A histidine, set just after a proline in a loop of the target, was the most distinctive residue of this binding site. The target was a 2OG-Fe dioxygenase family protein from Enterobacterales, possibly just one domain of it, and the binder was a 90-residue miniprotein. All structures and binding outcomes here came from computer prediction, and none was measured in an experiment.

Target sequence: MKLIDEFYALPLNLINTTANEIKKQGWAFIAGQDVIDDLELDYDYVSSFGCYWDSLVRDEFMADNGTYRYRRYSHFRLEDPHGKLILLPHEPYSQSTEFNYLNGGVERYYPPLETNFINHPLFISLIRGLAQIFNCAEKETRTWTIRLYPYRILTNKIETGKPTPEGLHRDGVDYIAMALIRRVNVSGGVTTITDSQRTPLHSKTLNQPMDIIVADDRRIMHEVSPISCSQGSQGYRDVLVIAFERECPC

Starting binder sequence: MSKSRKLFEEFLKRLSEKQLKEFEEKVEKRKEESDGKLFFFVILYFTKDGKTYKDLLVIFLPEDGNEEILVVSIDENSGKAEIYVKIFPN

The histidine was the target's His82. The site also took in the target's N-terminal strand, around Phe7, and a helical stretch including Pro121, Ile124 and Arg128. Each variant was made from the best design so far, called the baseline, and compared with it.

The first variant changed tyrosine 84 to leucine in the binder's fourth strand, where the tyrosine only grazed the target's His82. It was predicted to bind far worse, and no reliable binding pose emerged. So slight a contact could hardly explain this, but the ring may have supported the binder's own fold.

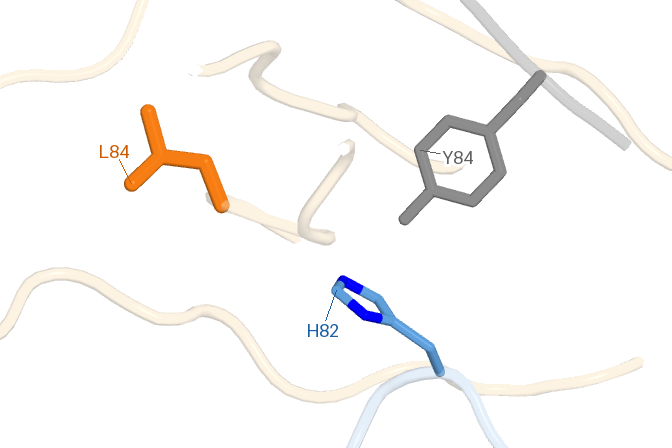
Tyrosine 84 to leucine near the target's His82, with the variant laid onto the earlier pose, the old side chain gray, the new one orange and target residues blue. These views use one predicted model apiece and draw its polar contacts as dashes; the discussion ignores those that don't recur across predictions.

In the binder's second helix, glutamate 24 to aspartate shortened a side chain that had no lasting contact with the target. The change was predicted to be tolerated, ranking about level, and the baseline was kept. Asp24 also stayed clear of the target, although the binder's Lys3 and Ser4 each lost a contact. Keeping the same charge away from the interface probably disturbed little.

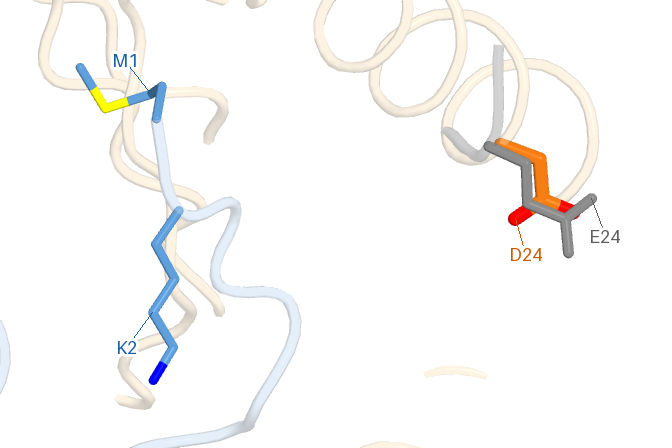
Glutamate 24 to aspartate, with the target's Met1 and Lys2.

Valine 27 to glycine, in the same helix, removed a side chain that just brushed the target's Ile4. The predicted effect was strongly negative, and the binder could not be placed with confidence. Glycine makes helices more flexible and leaves a gap where a side chain stood, so the harm may have been internal.

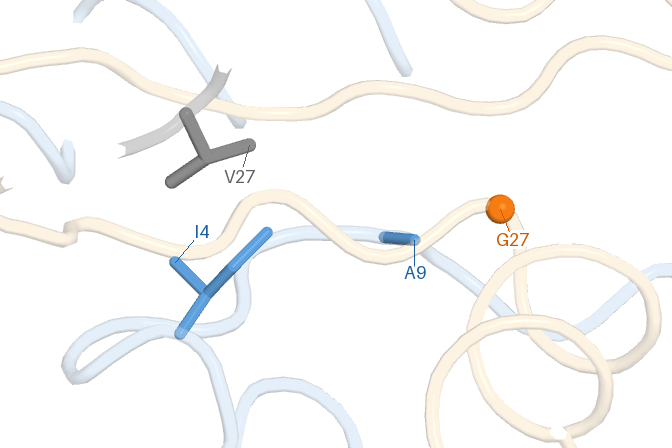
Valine 27 to glycine, laid onto the earlier pose, with the target's Ile4 and Ala9.

Next came leucine 57 to histidine in the binder's second strand, where the leucine rested against the target's His82. This variant ranked far lower and gave no dependable pose. A flat, polar ring was perhaps a poor substitute for a branched aliphatic side chain.

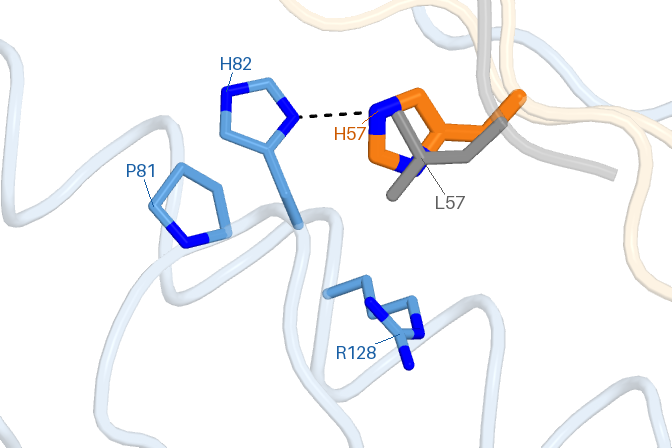
Leucine 57 to histidine, with the target's Pro81, His82 and Arg128.

One variant combined phenylalanine 40 to tryptophan, in the first strand, with phenylalanine 88 to methionine, in the fourth. The binder's Phe40 had lain against the target's Tyr8, Pro121 and Ile124, and its Phe88 against Gly83 and Lys84. Together the changes were predicted to be highly damaging, leaving the pose uncertain. Crowding at 40 or the loss of a ring at 88 could have been responsible, but the two could not be separated.

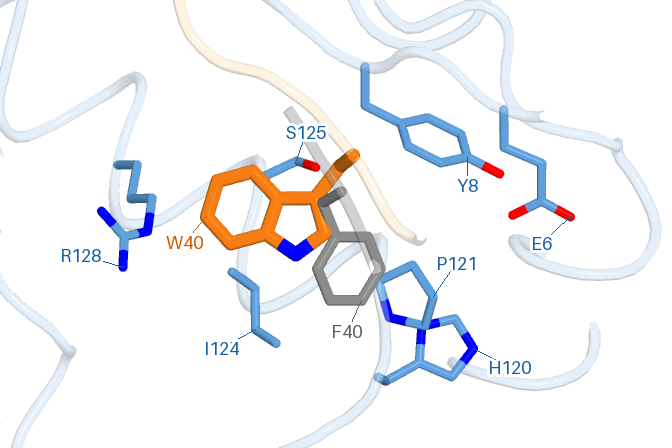
Phenylalanine 40 to tryptophan, with target residues including Tyr8, Pro121 and Ile124.

Leucine 57 to phenylalanine again replaced the binder side chain lying on the target's His82. Predicted binding was far worse, with no convincing pose. Since polar and nonpolar rings had both fared badly, leucine's shape probably mattered beyond its hydrophobicity.

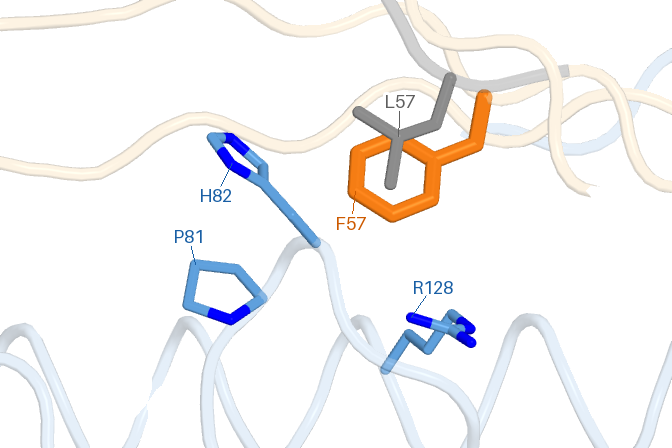
Leucine 57 to phenylalanine, with the target's Pro81, His82 and Arg128.

Phenylalanine 40 to threonine put a small side chain in place of the ring touching the target's Tyr8, Pro121 and Ile124. The predicted effect was roughly neutral, so the baseline stood. Thr40 kept Pro121 and Ile124 but no longer reached Tyr8. Elsewhere the binder's Leu44 gained the target's His82, while its Lys3 and Leu38 lost contacts. An aromatic ring was apparently dispensable at 40.

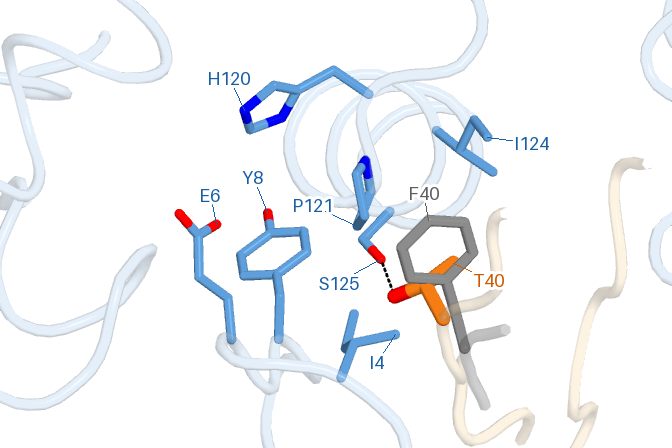
Phenylalanine 40 to threonine, with target residues including Tyr8, Pro121 and Ile124.

Phenylalanine 23 to histidine altered a residue of the binder's second helix that made no consistent target contact. The variant ranked far lower, and its placement was unreliable. Interface contacts offered no explanation, though a polar ring may have unsettled the binder's hydrophobic packing.

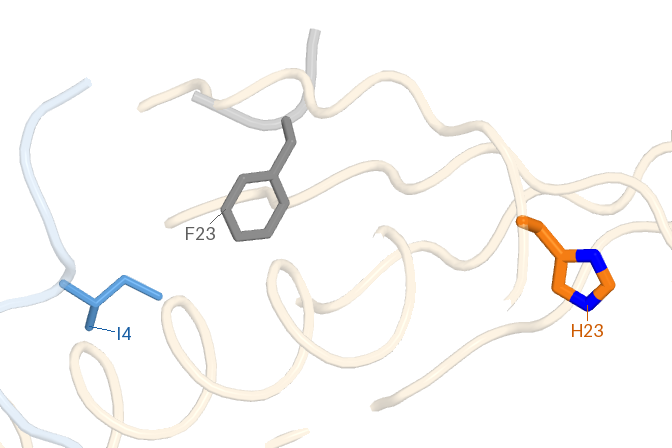
Phenylalanine 23 to histidine, laid onto the earlier pose, with the target's Ile4.

Phenylalanine 88 to tryptophan enlarged the binder ring that covered the target's Gly83 and Lys84. It was predicted to bind worse, again without a trustworthy pose. A glycine lets a flat ring approach the backbone closely, and phenylalanine may have fitted that surface particularly well.

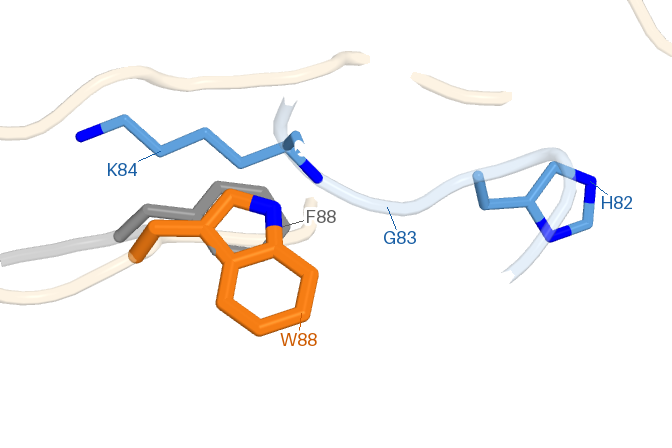
Phenylalanine 88 to tryptophan, with the target's His82, Gly83 and Lys84.

Arginine 5 to glutamate, in the binder's first helix, was paired with phenylalanine 39 to glutamine, in its first strand. The arginine had touched the target's Phe7 and formed a salt bridge with Glu40, while the phenylalanine had leaned on Ile4. The predicted effect was negative. Glu5 merely skimmed the target's Lys2, and Gln39 contacted Pro121 instead of Ile4. The binder's Lys3 gained a salt bridge to the target's Asp38, evidently too little to compensate. Either the reversed charge near an acidic patch or the lost hydrophobic contact could have caused the decline.

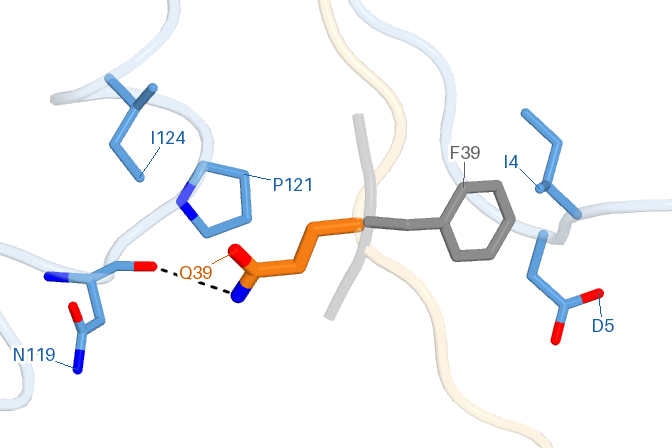
Phenylalanine 39 to glutamine, with target residues including Ile4 and Pro121.

Another pair joined leucine 7 to glutamate, in the first helix, with phenylalanine 40 to methionine. The binder's Leu7 had scarcely reached the target's Pro11, while its Phe40 contacted Tyr8, Pro121 and Ile124. This variant ranked far higher and became the baseline, carrying both changes forward. Glu7 lay against the target's Pro11 and Leu12 and hydrogen-bonded to the backbone of Leu12 and Asn13. Met40 retained the ring's partners and added Ser125. A carboxylate suits exposed backbone NH groups, and flexible methionine can follow an uneven surface, but neither change was tested alone.

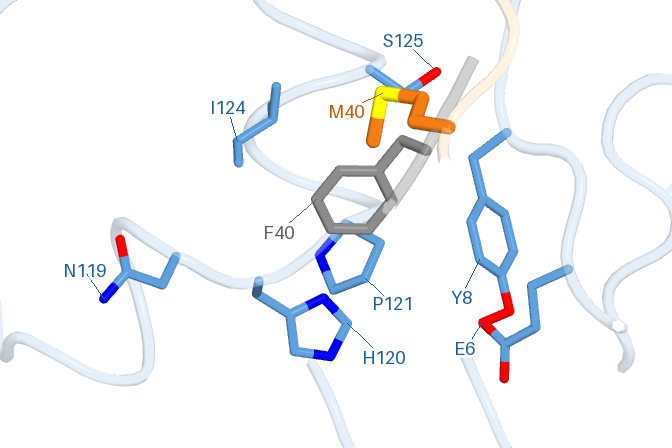
Phenylalanine 40 to methionine, with target residues including Tyr8, Pro121, Ile124 and Ser125.

Threonine 47 to tryptophan placed a large ring in the binder's first strand, where the threonine had no regular partner on the target. The change was predicted to be advantageous and joined the baseline. Trp47 spread over the target's Asn135, Cys136, Lys139 and Glu140, and made a backbone hydrogen bond with Thr141. The gain probably came from covering surface that threonine could not reach.

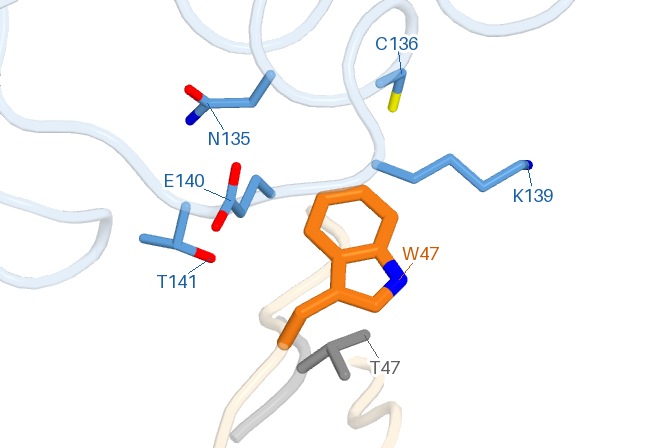
Threonine 47 to tryptophan, with the target's Asn135, Cys136, Lys139, Glu140 and Thr141.

Serine 4 to proline, in the first helix, came with glutamate 63 to phenylalanine, in a binder loop. In this baseline the serine touched the target's Tyr8 and hydrogen-bonded to the backbone of Ala9 and Asp38, and the glutamate formed a salt bridge with Arg128. The variant was predicted to bind far worse. Pro4 only grazed the target's Tyr8, Phe63 hardly reached Lys84, and the binder's Glu7 lost part of its hold. Neither new side chain could replace the polar bonds removed, although their shares of the harm were unknown.

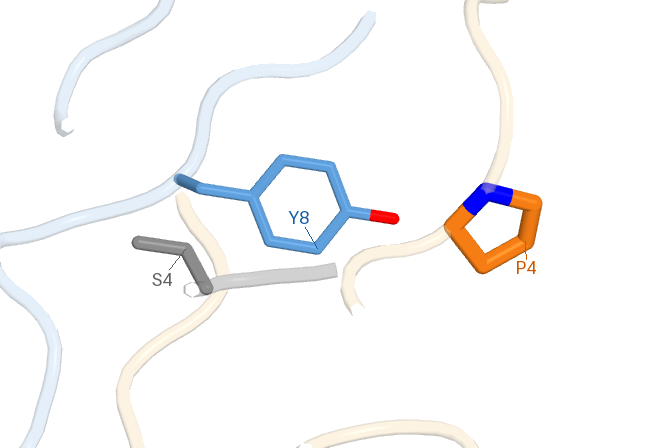
Serine 4 to proline beside the target's Tyr8, with the old binder laid onto the new pose.

Glutamate 67 to leucine, in the binder's third strand, replaced a residue in only faint contact with the target's Lys84. The predicted effect was positive, and the change was carried forward. Leu67 settled against that lysine, and among several shifts elsewhere, the binder's Lys31 gained a salt bridge with the target's Glu6. Lysine's charged tip sits on a hydrocarbon stem, and leucine probably made better use of the stem than glutamate had made of the charge.

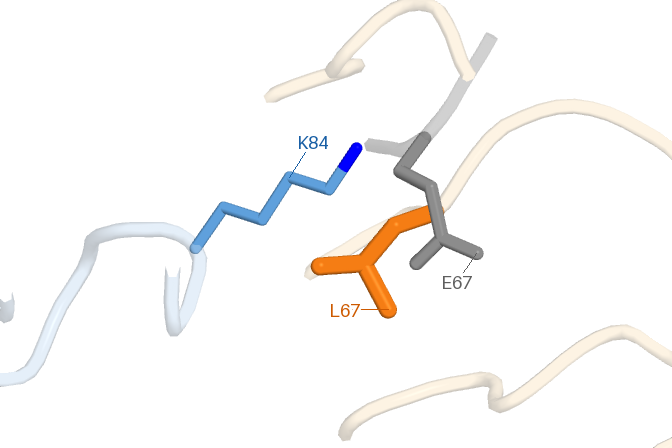
Glutamate 67 to leucine, with the target's Lys84.

Phenylalanine 39 to lysine altered a binder residue that by now lay against the target's Ile4 and Glu6, with backbone-to-backbone hydrogen bonds to Asp5 and Phe7. It ranked far lower and was not kept. The pose shifted, and Lys39 retained only a glancing contact with Glu6. Together with the earlier glutamine variant, which carried a second change, this suggested that a hydrophobic side chain helped hold the two strands together.

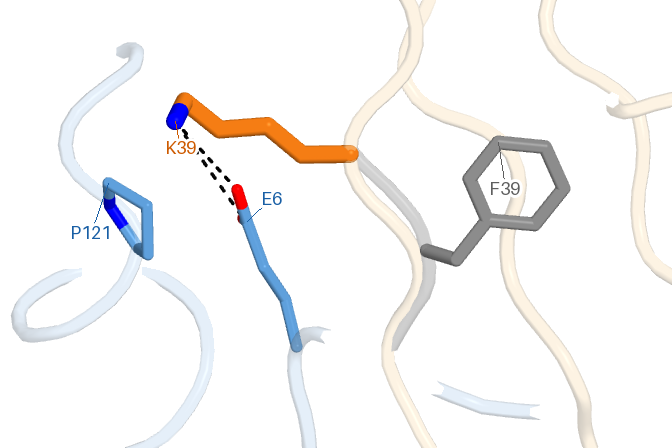
Phenylalanine 39 to lysine near the target's Glu6 and Pro121, with the old binder laid onto the new pose.

The best design overall carried leucine 7 to glutamate, phenylalanine 40 to methionine, threonine 47 to tryptophan and glutamate 67 to leucine. It ranked far higher than the starting design, and its interface was predicted with confidence.

Final binder sequence: MSKSRKEFEEFLKRLSEKQLKEFEEKVEKRKEESDGKLFMFVILYFWKDGKTYKDLLVIFLPEDGNLEILVVSIDENSGKAEIYVKIFPN

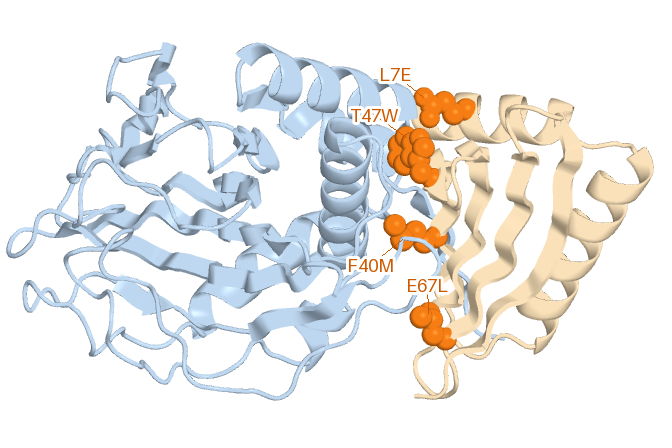
The whole final complex, with the target pale blue, the binder pale orange and the side chains that differ from the start as orange spheres.

Against this target, the predictions favored a binder strand paired with the target's N-terminal strand through the backbones of Phe39 and Phe41, with a hydrophobic ring at 39. Binder position 40 accepted threonine or methionine against the target's Ile124, and tryptophan at 47 covered the patch from Asn135 to Thr141. Around the target's His82, Gly83 and Lys84, the favored binder residues were leucine at 57 and 67 and phenylalanine at 88. In the binder's first helix, the best design used polar side chains: Ser4 and Glu7 bonded to target backbone, and Arg5 paired with the target's Glu40.

The predictions disfavored rings at binder position 57, tryptophan at 88, lysine at 39 and variants that gave up the polar bonds of the first helix. They also favored keeping the binder's Phe23, Val27 and Tyr84, which made little or no target contact but may have held the binder in shape.